User: The target is a LysR family transcriptional regulator from Marinomonas, possibly just one domain of it: MLNNQHLNTFNTLVECKSFTLAAKELNLTQPAVTQHIQKLERELERLLVVRQGKSIEMTPEGEQLYGYIQKVMKEYRLFRKSWDELPSNDGRVDAA

The starting nanobody is: EVQLVESGGGLVQAGGSLRLSCVASGIGANVDAMAWYRQPPGNERDWVATIVRGETNYADSVKGRFTVSRDNAKNTLYLQMNSLEPEDTATYYCWDIRQYIWGQGTLVTVSS

The two are predicted to dock like this:
Amino acid sequence: MLNNQHLNTFNTLVECKSFTLAAKELNLTQPAVTQHIQKLERELERLLVVRQGKSIEMTPEGEQLYGYIQKVMKEYRLFRKSWDELPSNDGRVDAA
Amino acid sequence: EVQLVESGGGLVQAGGSLRLSCVASGIGANVDAMAWYRQPPGNERDWVATIVRGETNYADSVKGRFTVSRDNAKNTLYLQMNSLEPEDTATYYCWDIRQYIWGQGTLVTVSS
């Protein structure tokens, strides 16, 4: 199973278009962000991002992964909303 | 659940200015890590700018003309657009990086 922290780092990097901003958002150093991306690329055996001058670009494989993460996060938000509306403690009503 | 509502779009003459707003509401809403995207008619969605706790990054096509700012007290993100060109015509969306949600968009039309 892919590391959730590394996937989050990748997603944040894509949204920021900047290693500096992604590091700031994640409270990581820039080398740590790079390391997370490299570990993810090694596990997937594909490059996910490339530098284009000052910009960050996704590879086609990176675009595919980003799209998948967006779908998973959408489904998770729907699941969490439904879950958070359940009664606590298997249907018991919590006394305040 | 956080909701994003963009506003401020409209018709503007080339060379003009417009300010868009994106209001974040709901439990846990904030504008600490946000982005602006735009979708020109018949085209794909393009990244415009990102702001993370006051630091910004801009697409080359808008750098020097567009400015992102925010008002944390109002949970509001702004996009000040100056020196508008017909190529800036698009539906503009705000995006919450942490919540993974889009607003509904606001249409900007720049006439020549």
């Amino acid at each position: 199973m892919l590391n959730n922290q590394h996937l989050n780092t990748f997603n944040t990097l894509v949204e920021c278009k900047s290693f500096t901003l992604a590091a700031k958002e994640l409270n990581l150093t820039q080398p740590a962000v790079t390391q997370h991306i490299q570990k993810l690329e090694r596990e997937l055996e594909r490059l996910l991002v490339v530098r284009q001058g000052k910009s960050i670009e996704m590879t086609p494989e990176g675009e595919q992964l980003y799209g998948y993460i967006q779908k998973v996060m959408k489904e998770y938000r729907l699941f969490r909303k439904s879950w958070d509306e359940l009664p606590s403690n298997d249907g018991r009503v919590d006394a305040a | 659940e956080v909701q994003l509502v963009e506003s401020g779009g409209g018709l503007v003459q080339a060379g003009g200015s417009l300010r868009l707003s994106c209001v974040a509401s709901g439990i846990g809403a904030n504008v600490d890590a946000m982005a602006w995207y735009r979708q020109p008619p018949g085209n794909e969605r393009d990244w415009v700018a990102t702001i993370v706790r006051g630091e910004t990054n801009y697409a080359d096509s808008v750098k020097g003309r567009f400015t992102v700012s925010r008002d944390n007290a109002k949970n509001t993100l702004y996009l000040q657009m100056n020196s508008l060109e017909p190529e800036d015509t698009a539906t503009y969306y705000c995006w919450d990086i942490r919540q993974y949600i889009w607003g509904q968009g606001t249409l900007v039309t720049v006439s020549s």

Where do they meet?

Reply: On a mostly helical surface of the target. Numbering each chain sequentially, the nanobody's CDR2 lies against target residues E15 to K17, L21, K24 and E25. CDR3 reaches target N8, N11, E15, E25, M73 and R77, while framework Y37 and W47 meet target E15 and K17. All structures and effects here come from computational predictions, not measurements.

User: What does the replacement T50N in CDR2 do?

Reply: It is predicted to impair binding severely. T50 hydrogen-bonds to the backbone of target E15 and rests against C16. The variant has no reliable pose, but asparagine probably fits this spot less well than compact, branched threonine.

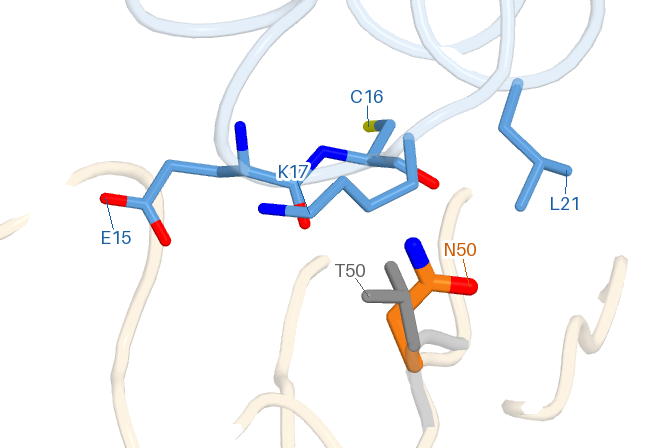
T50N laid onto the earlier pose near target E15 and C16, with the old side chain gray, the new one orange and target residues blue. These views use one predicted model apiece and draw its polar contacts as dashes; a bond that most other predictions lack is treated as absent in the text.

User: How about A33S in CDR1 with Y100F in CDR3?

Reply: Predicted affinity increases, and this becomes the incumbent. A33 only grazes target E25, whereas serine's hydroxyl hydrogen-bonds to it. F100 still lies against target N11 and M73 but gives up the hydrogen bonds to N8, N11 and R77. At target E15, W47 gains a backbone bond while Y37 and I97 lose their contacts. The serine may be the benefit, but neither replacement is isolated.

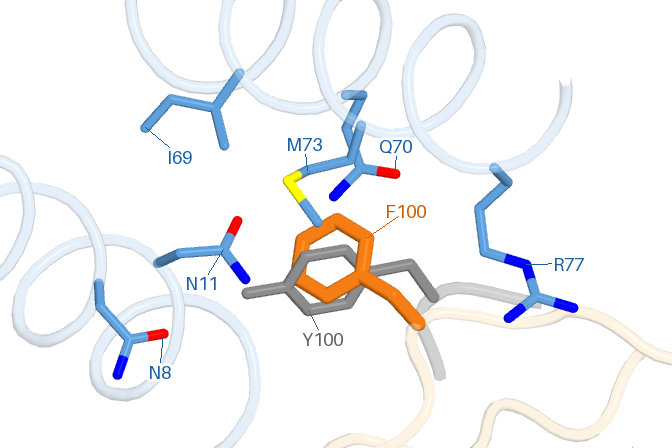
Y100F among target N8, N11, M73 and R77.

User: And R53V with N57D, both in CDR2?

Reply: The pair is computed to be strongly unfavorable. In the incumbent, R53 hydrogen-bonds to the backbone of target K24, and N57 to that of C16 and K17. No dependable pose emerges, though neither new side chain can donate a hydrogen bond, which may matter.

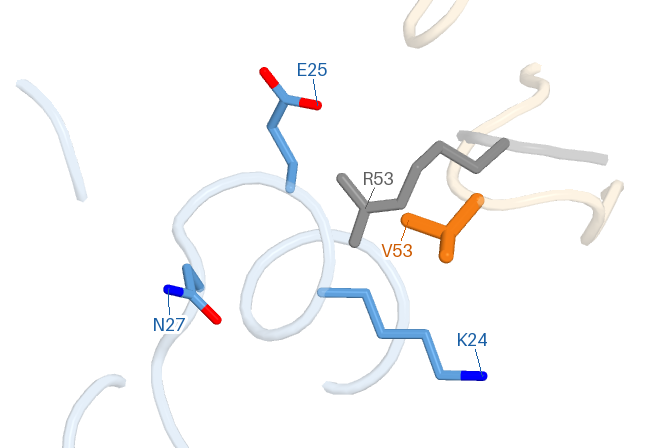
R53V near target K24, E25 and N27.

User: What happens with W95S in CDR3?

Reply: It is predicted to bind far more tightly and takes over as incumbent. W95 hydrogen-bonds to target E15 and presses against it, while serine hardly reaches it. However, Y37 regains its hydrogen bond to E15, and both Y37 and I97 now fit against that glutamate. The bulky tryptophan seems to have been crowding its neighbors.

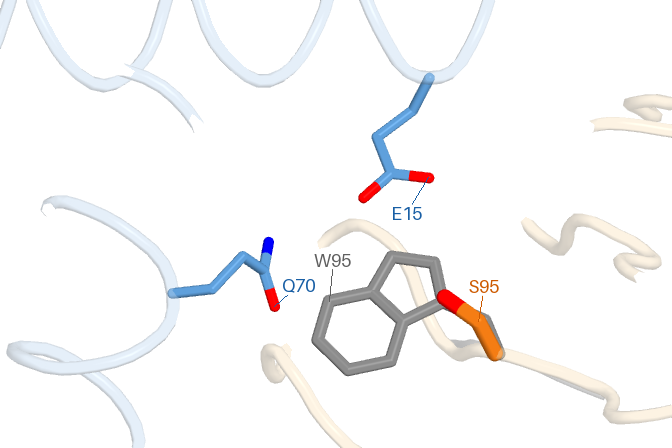
W95S beside target E15 and Q70.

User: What about R53K with F100M?

Reply: Predicted affinity is essentially unchanged, so the incumbent stays. K53 keeps the backbone bond to target K24 and adds a hydrogen bond to N27. M100 covers target N11 and M73 and reaches I69, but lacks the backbone bond that the incumbent's F100 makes to R77; Q99 supplies one instead. Both replacements preserve the general chemistry, which may explain the tolerance.

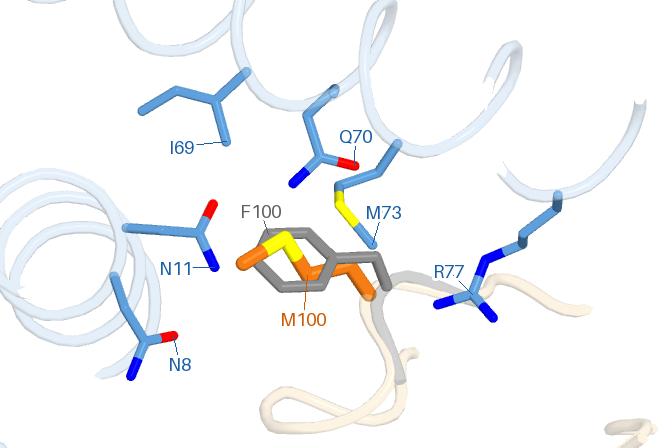
F100M near target N11, I69, M73 and R77.

User: How does V52I fare in CDR2?

Reply: It is expected to reduce affinity. V52 nestles against target L21, K24 and E25, and isoleucine keeps these while adding C16. The contacts don't explain the loss; perhaps the space is too tight for an extra carbon.

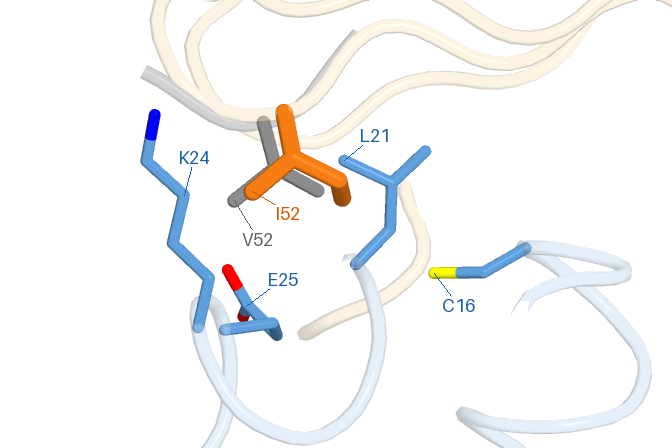
V52I among target C16, L21, K24 and E25.

User: And N57L together with F100Y?

Reply: Predicted affinity decreases sharply. Leucine merely leans on target K17, without asparagine's bonds to the C16 and K17 backbone, and Y37, W47 and T50 each lose contact of some kind with target E15. Y100 adds a hydrogen bond to target N8 and touches I69, so position 57 is the likelier cause.

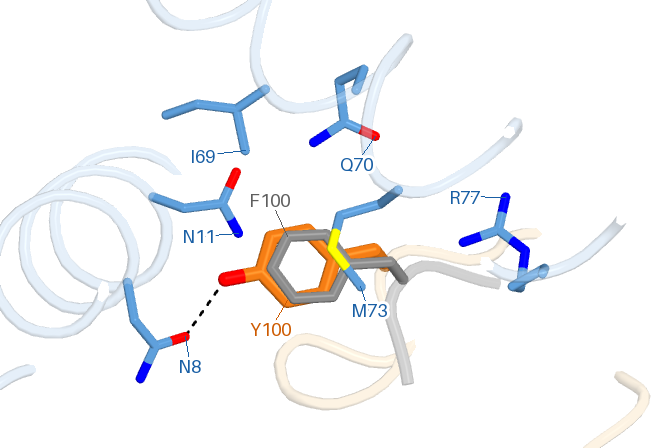
F100Y near target N8, N11, I69 and M73.

User: What does N57W do alongside R98K in CDR3?

Reply: The combination is predicted to bind much more weakly, and its pose is uncertain. Tryptophan puts a large ring where N57 bonds to the target backbone, and lysine replaces the arginine that forms a salt bridge with target E25. This trial alone cannot separate the two.

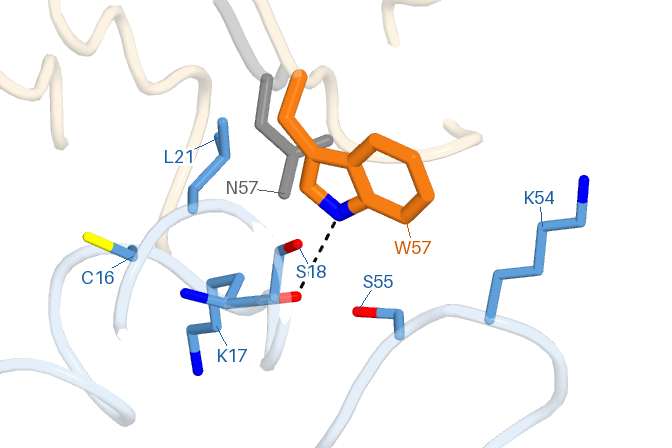
N57W near target C16, K17, S18 and L21.

User: What about S33G with S95W?

Reply: These are computed to be highly unfavorable, with no credible pose. Glycine removes the hydroxyl that bonds to target E25, and tryptophan restores the bulk beside target E15. The earlier gain from W95S suggests that the tryptophan accounts for at least part of the loss.

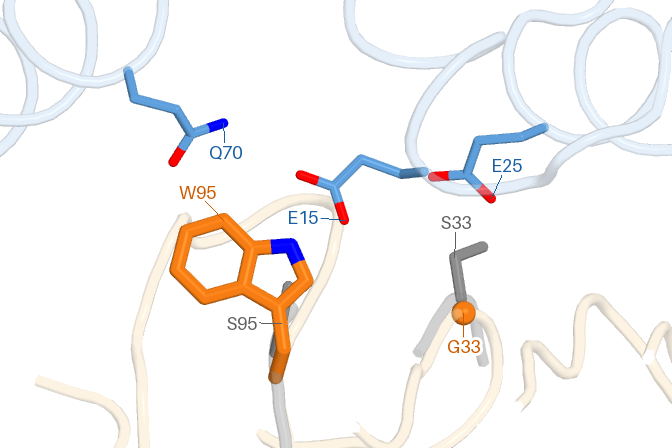
S95W and S33G with target E15, E25 and Q70.

User: And S95W with I101P in CDR3?

Reply: This pair is expected to reduce affinity greatly. W95 recovers its hydrogen bond to target E15, but Y37 and T50 no longer sit snugly against that residue, consistent with crowding. Proline also loses I101's steady contact with target R77, so both may contribute.

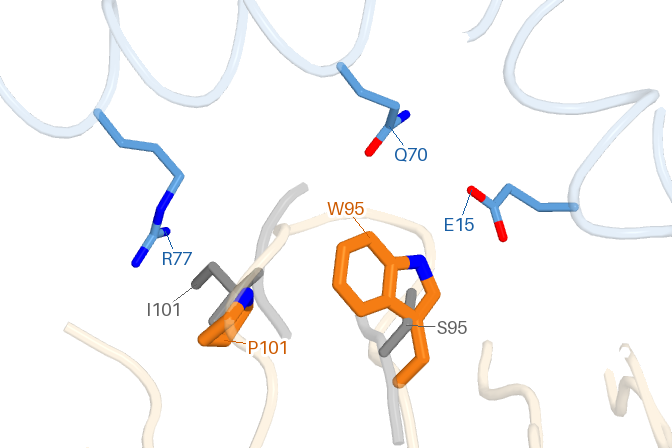
S95W and I101P with target E15, Q70 and R77.

User: How about I97F with F100Y, both in CDR3?

Reply: They are predicted to improve binding and give a new incumbent. I97 touches only target E15, whereas phenylalanine spreads across E15, C16 and E25. Y100 adds a hydrogen bond to target N8 and contact with I69. Broader coverage plausibly helps, though the credit cannot be divided.

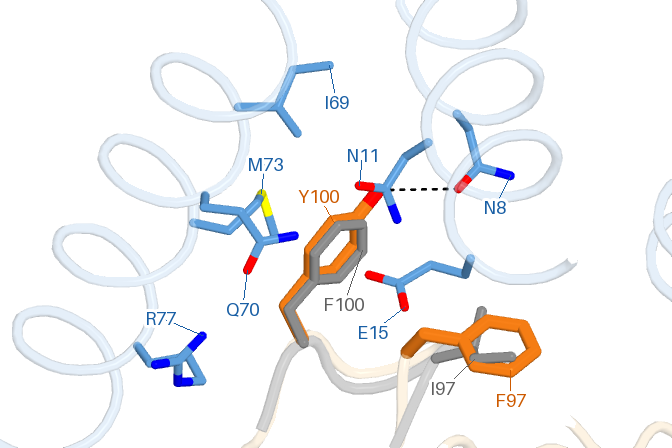
F100Y and I97F near target N8, N11, E15, I69 and M73.

User: What does N57D do alone?

Reply: Predicted affinity decreases steeply. The bonds to the backbone of target C16 and K17 disappear, leaving aspartate only brushing the surface, and W47 loses its bond to the backbone of target E15. Aspartate has nearly asparagine's shape, so the missing amide donor or the added charge is probably responsible. This could also account for the loss with R53V and N57D.

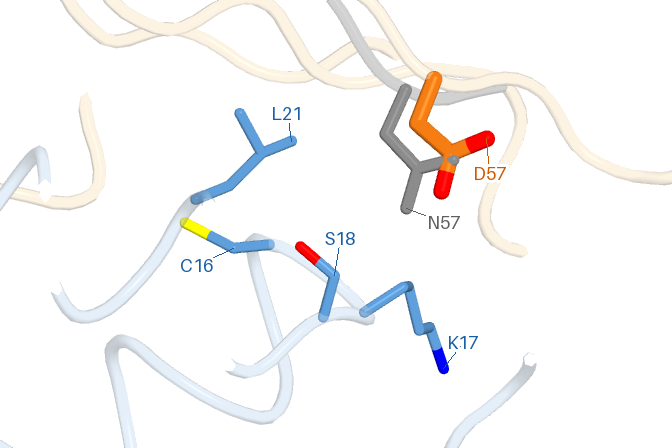
N57D near target C16, K17, S18 and L21.

User: And V52H with F97K?

Reply: The variant is predicted to bind far more weakly, and no pose can be trusted. V52 and F97 both provide nonpolar contact around target E25. Histidine may crowd position 52, as isoleucine seemed to, and lysine lacks the flat ring. Any attraction to the target's glutamates apparently fails to compensate.

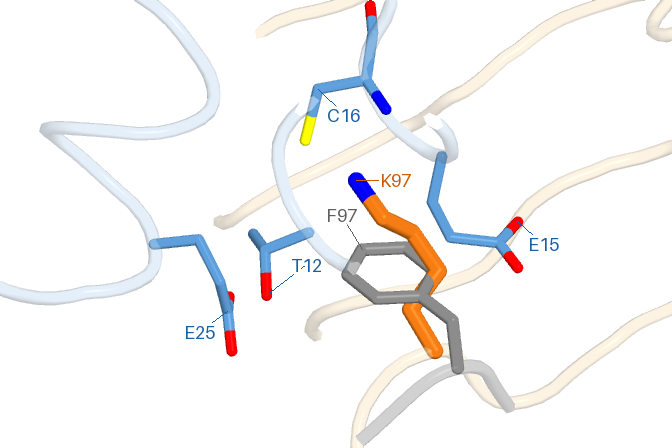
F97K laid onto the earlier pose near target E15, C16 and E25.

User: What about F97T by itself?

Reply: It is predicted to impair binding heavily. Threonine still touches target E15 but falls short of C16 and E25, and Y37 loses its close fit against E15. This supports the idea that position 97 benefits from a large hydrophobic side chain spanning the patch.

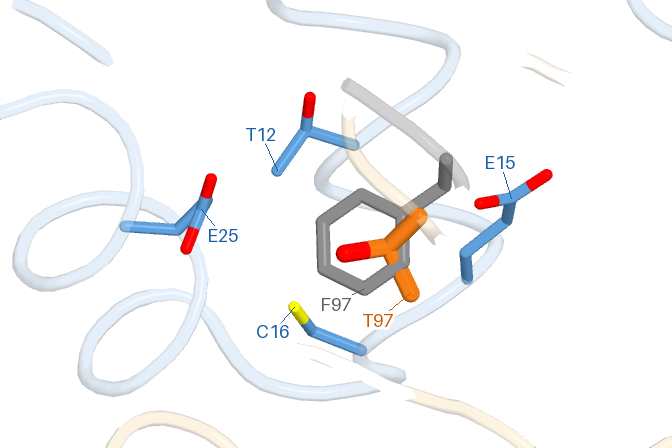
F97T near target T12, E15, C16 and E25.

User: How does R98K fare alone?

Reply: It is computed to be about neutral, and the incumbent remains. Lysine still lies against target E25, although the salt bridge goes, as does Y100's backbone bond to target R77. That bridge therefore looks dispensable, which points to N57W as the main problem in the earlier pairing.

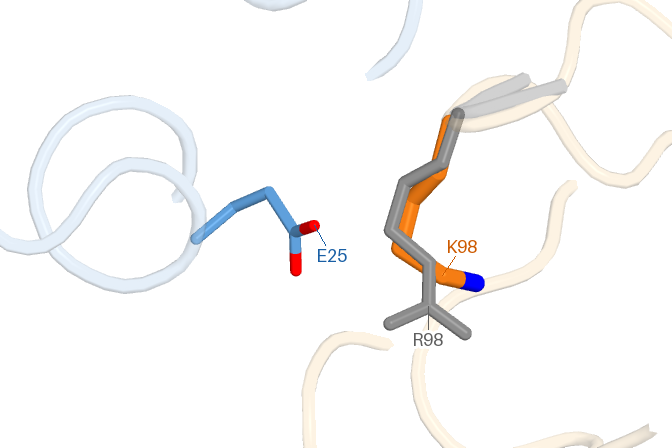
R98K beside target E25.

User: What happens with T50F and R53E in CDR2?

Reply: They are expected to reduce affinity substantially, and the nanobody adopts a different pose. Position 50 leaves target E15 and C16 for T29 and P31. E53 has no stable contact, whereas the incumbent's R53 bonds to the backbone of target K24 and pairs with E25. Either bulk at 50 or charge repulsion at 53 could cause the shift.

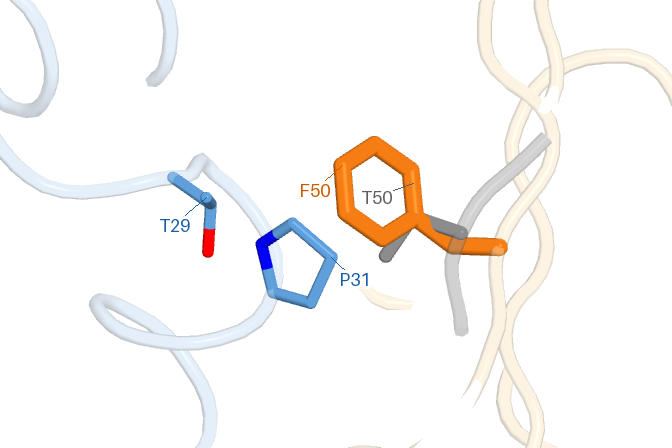
T50F near target T29 and P31, with the old binder laid onto the new pose.

User: And R98E?

Reply: It is computed to be very unfavorable, with no convincing pose. The replacement puts a negative charge where arginine pairs with target E25. Since lysine is tolerated without a salt bridge, repulsion is a likelier explanation than the lost bridge alone.

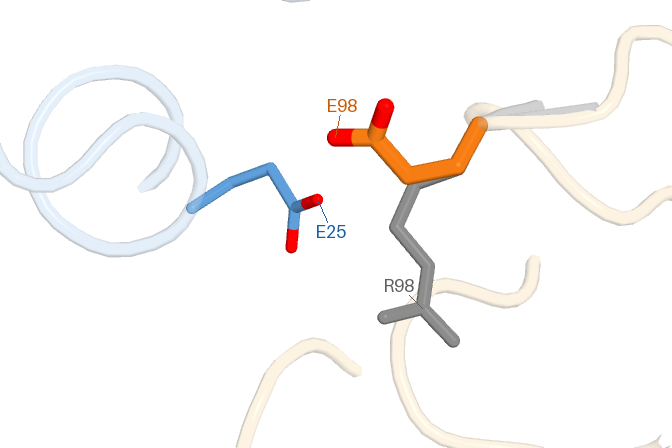
R98E laid onto the earlier pose beside target E25.

User: What about S33H with I101F?

Reply: Predicted affinity decreases. H33 keeps the hydrogen bond to target E25 and also presses against it, but R53 loses its salt bridge there and R98 its close fit. F101 meets target R77 much as isoleucine does, and Y100 gains a bond to target N11. Histidine may be displacing its neighbors, though its effect is not isolated.

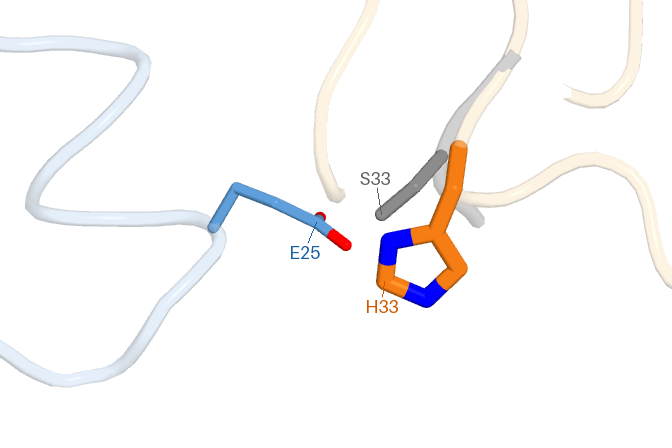
S33H beside target E25.

User: And Y100T with I101S?

Reply: These are predicted to impair binding drastically, leaving the pose unresolved. Y100 covers target N11, I69 and M73, and I101 lies along R77. Small polar side chains probably cannot supply that surface, though either replacement could dominate.

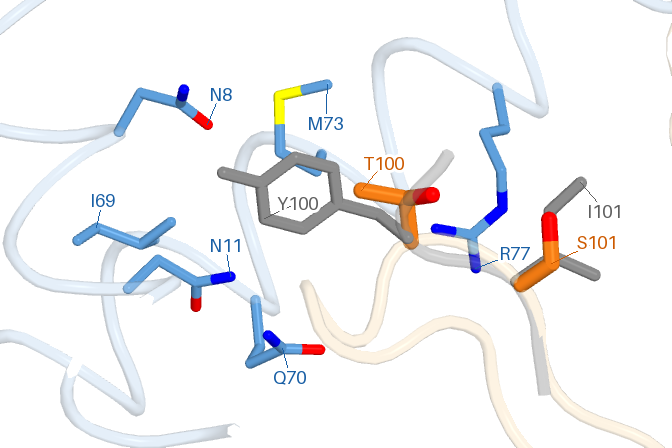
Y100T and I101S laid onto the earlier pose near target N11, I69, M73 and R77.

User: Which design comes out best overall?

Reply: The incumbent from the I97F and F100Y trial: EVQLVESGGGLVQAGGSLRLSCVASGIGANVDSMAWYRQPPGNERDWVATIVRGETNYADSVKGRFTVSRDNAKNTLYLQMNSLEPEDTATYYCSDFRQYIWGQGTLVTVSS

It differs from the start by A33S, W95S and I97F, with position 100 back at tyrosine. It is predicted to bind far more tightly than the starting nanobody, and its modelled interface is confident.

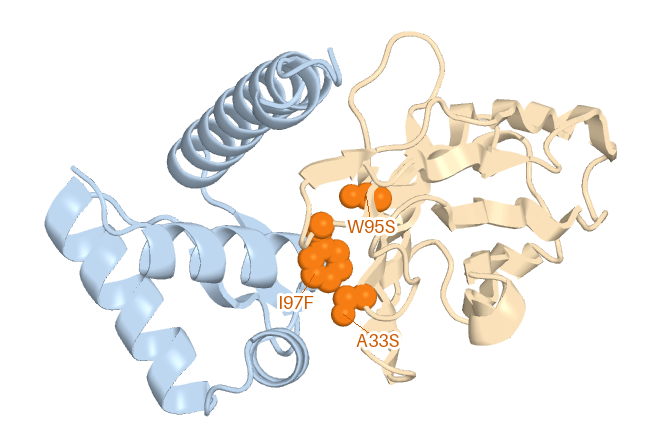
The final complex, with the target pale blue, the binder pale orange and side chains that differ from the start as orange spheres.

User: So what does this target want from a binder?

Reply: The predictions favor a close, uncrowded fit around target E15 and E25. On the binder, that means a small side chain at 95, leaving room for Y37 to bond to E15, and a broad hydrophobic ring at 97 to span E15, C16 and E25. Serine at 33 offers E25 a hydrogen bond, though it never appears as a lone replacement.

In CDR2, they favor threonine at 50 and asparagine at 57 for bonding to the target backbone from E15 to K17, with compact valine at 52. Positions 53 and 98 suit arginine or lysine near target E25. Position 100 appears to want a large side chain over target N11 and M73, with tyrosine also reaching N8, and 101 a hydrophobic one against R77.

The predictions argue against tryptophan at 95, extra bulk at 52, giving up T50 or N57, threonine at 97, negative charge at 98, and shrinking 100 and 101 together. An added contact is no guarantee of higher predicted affinity, especially when it costs neighboring residues theirs.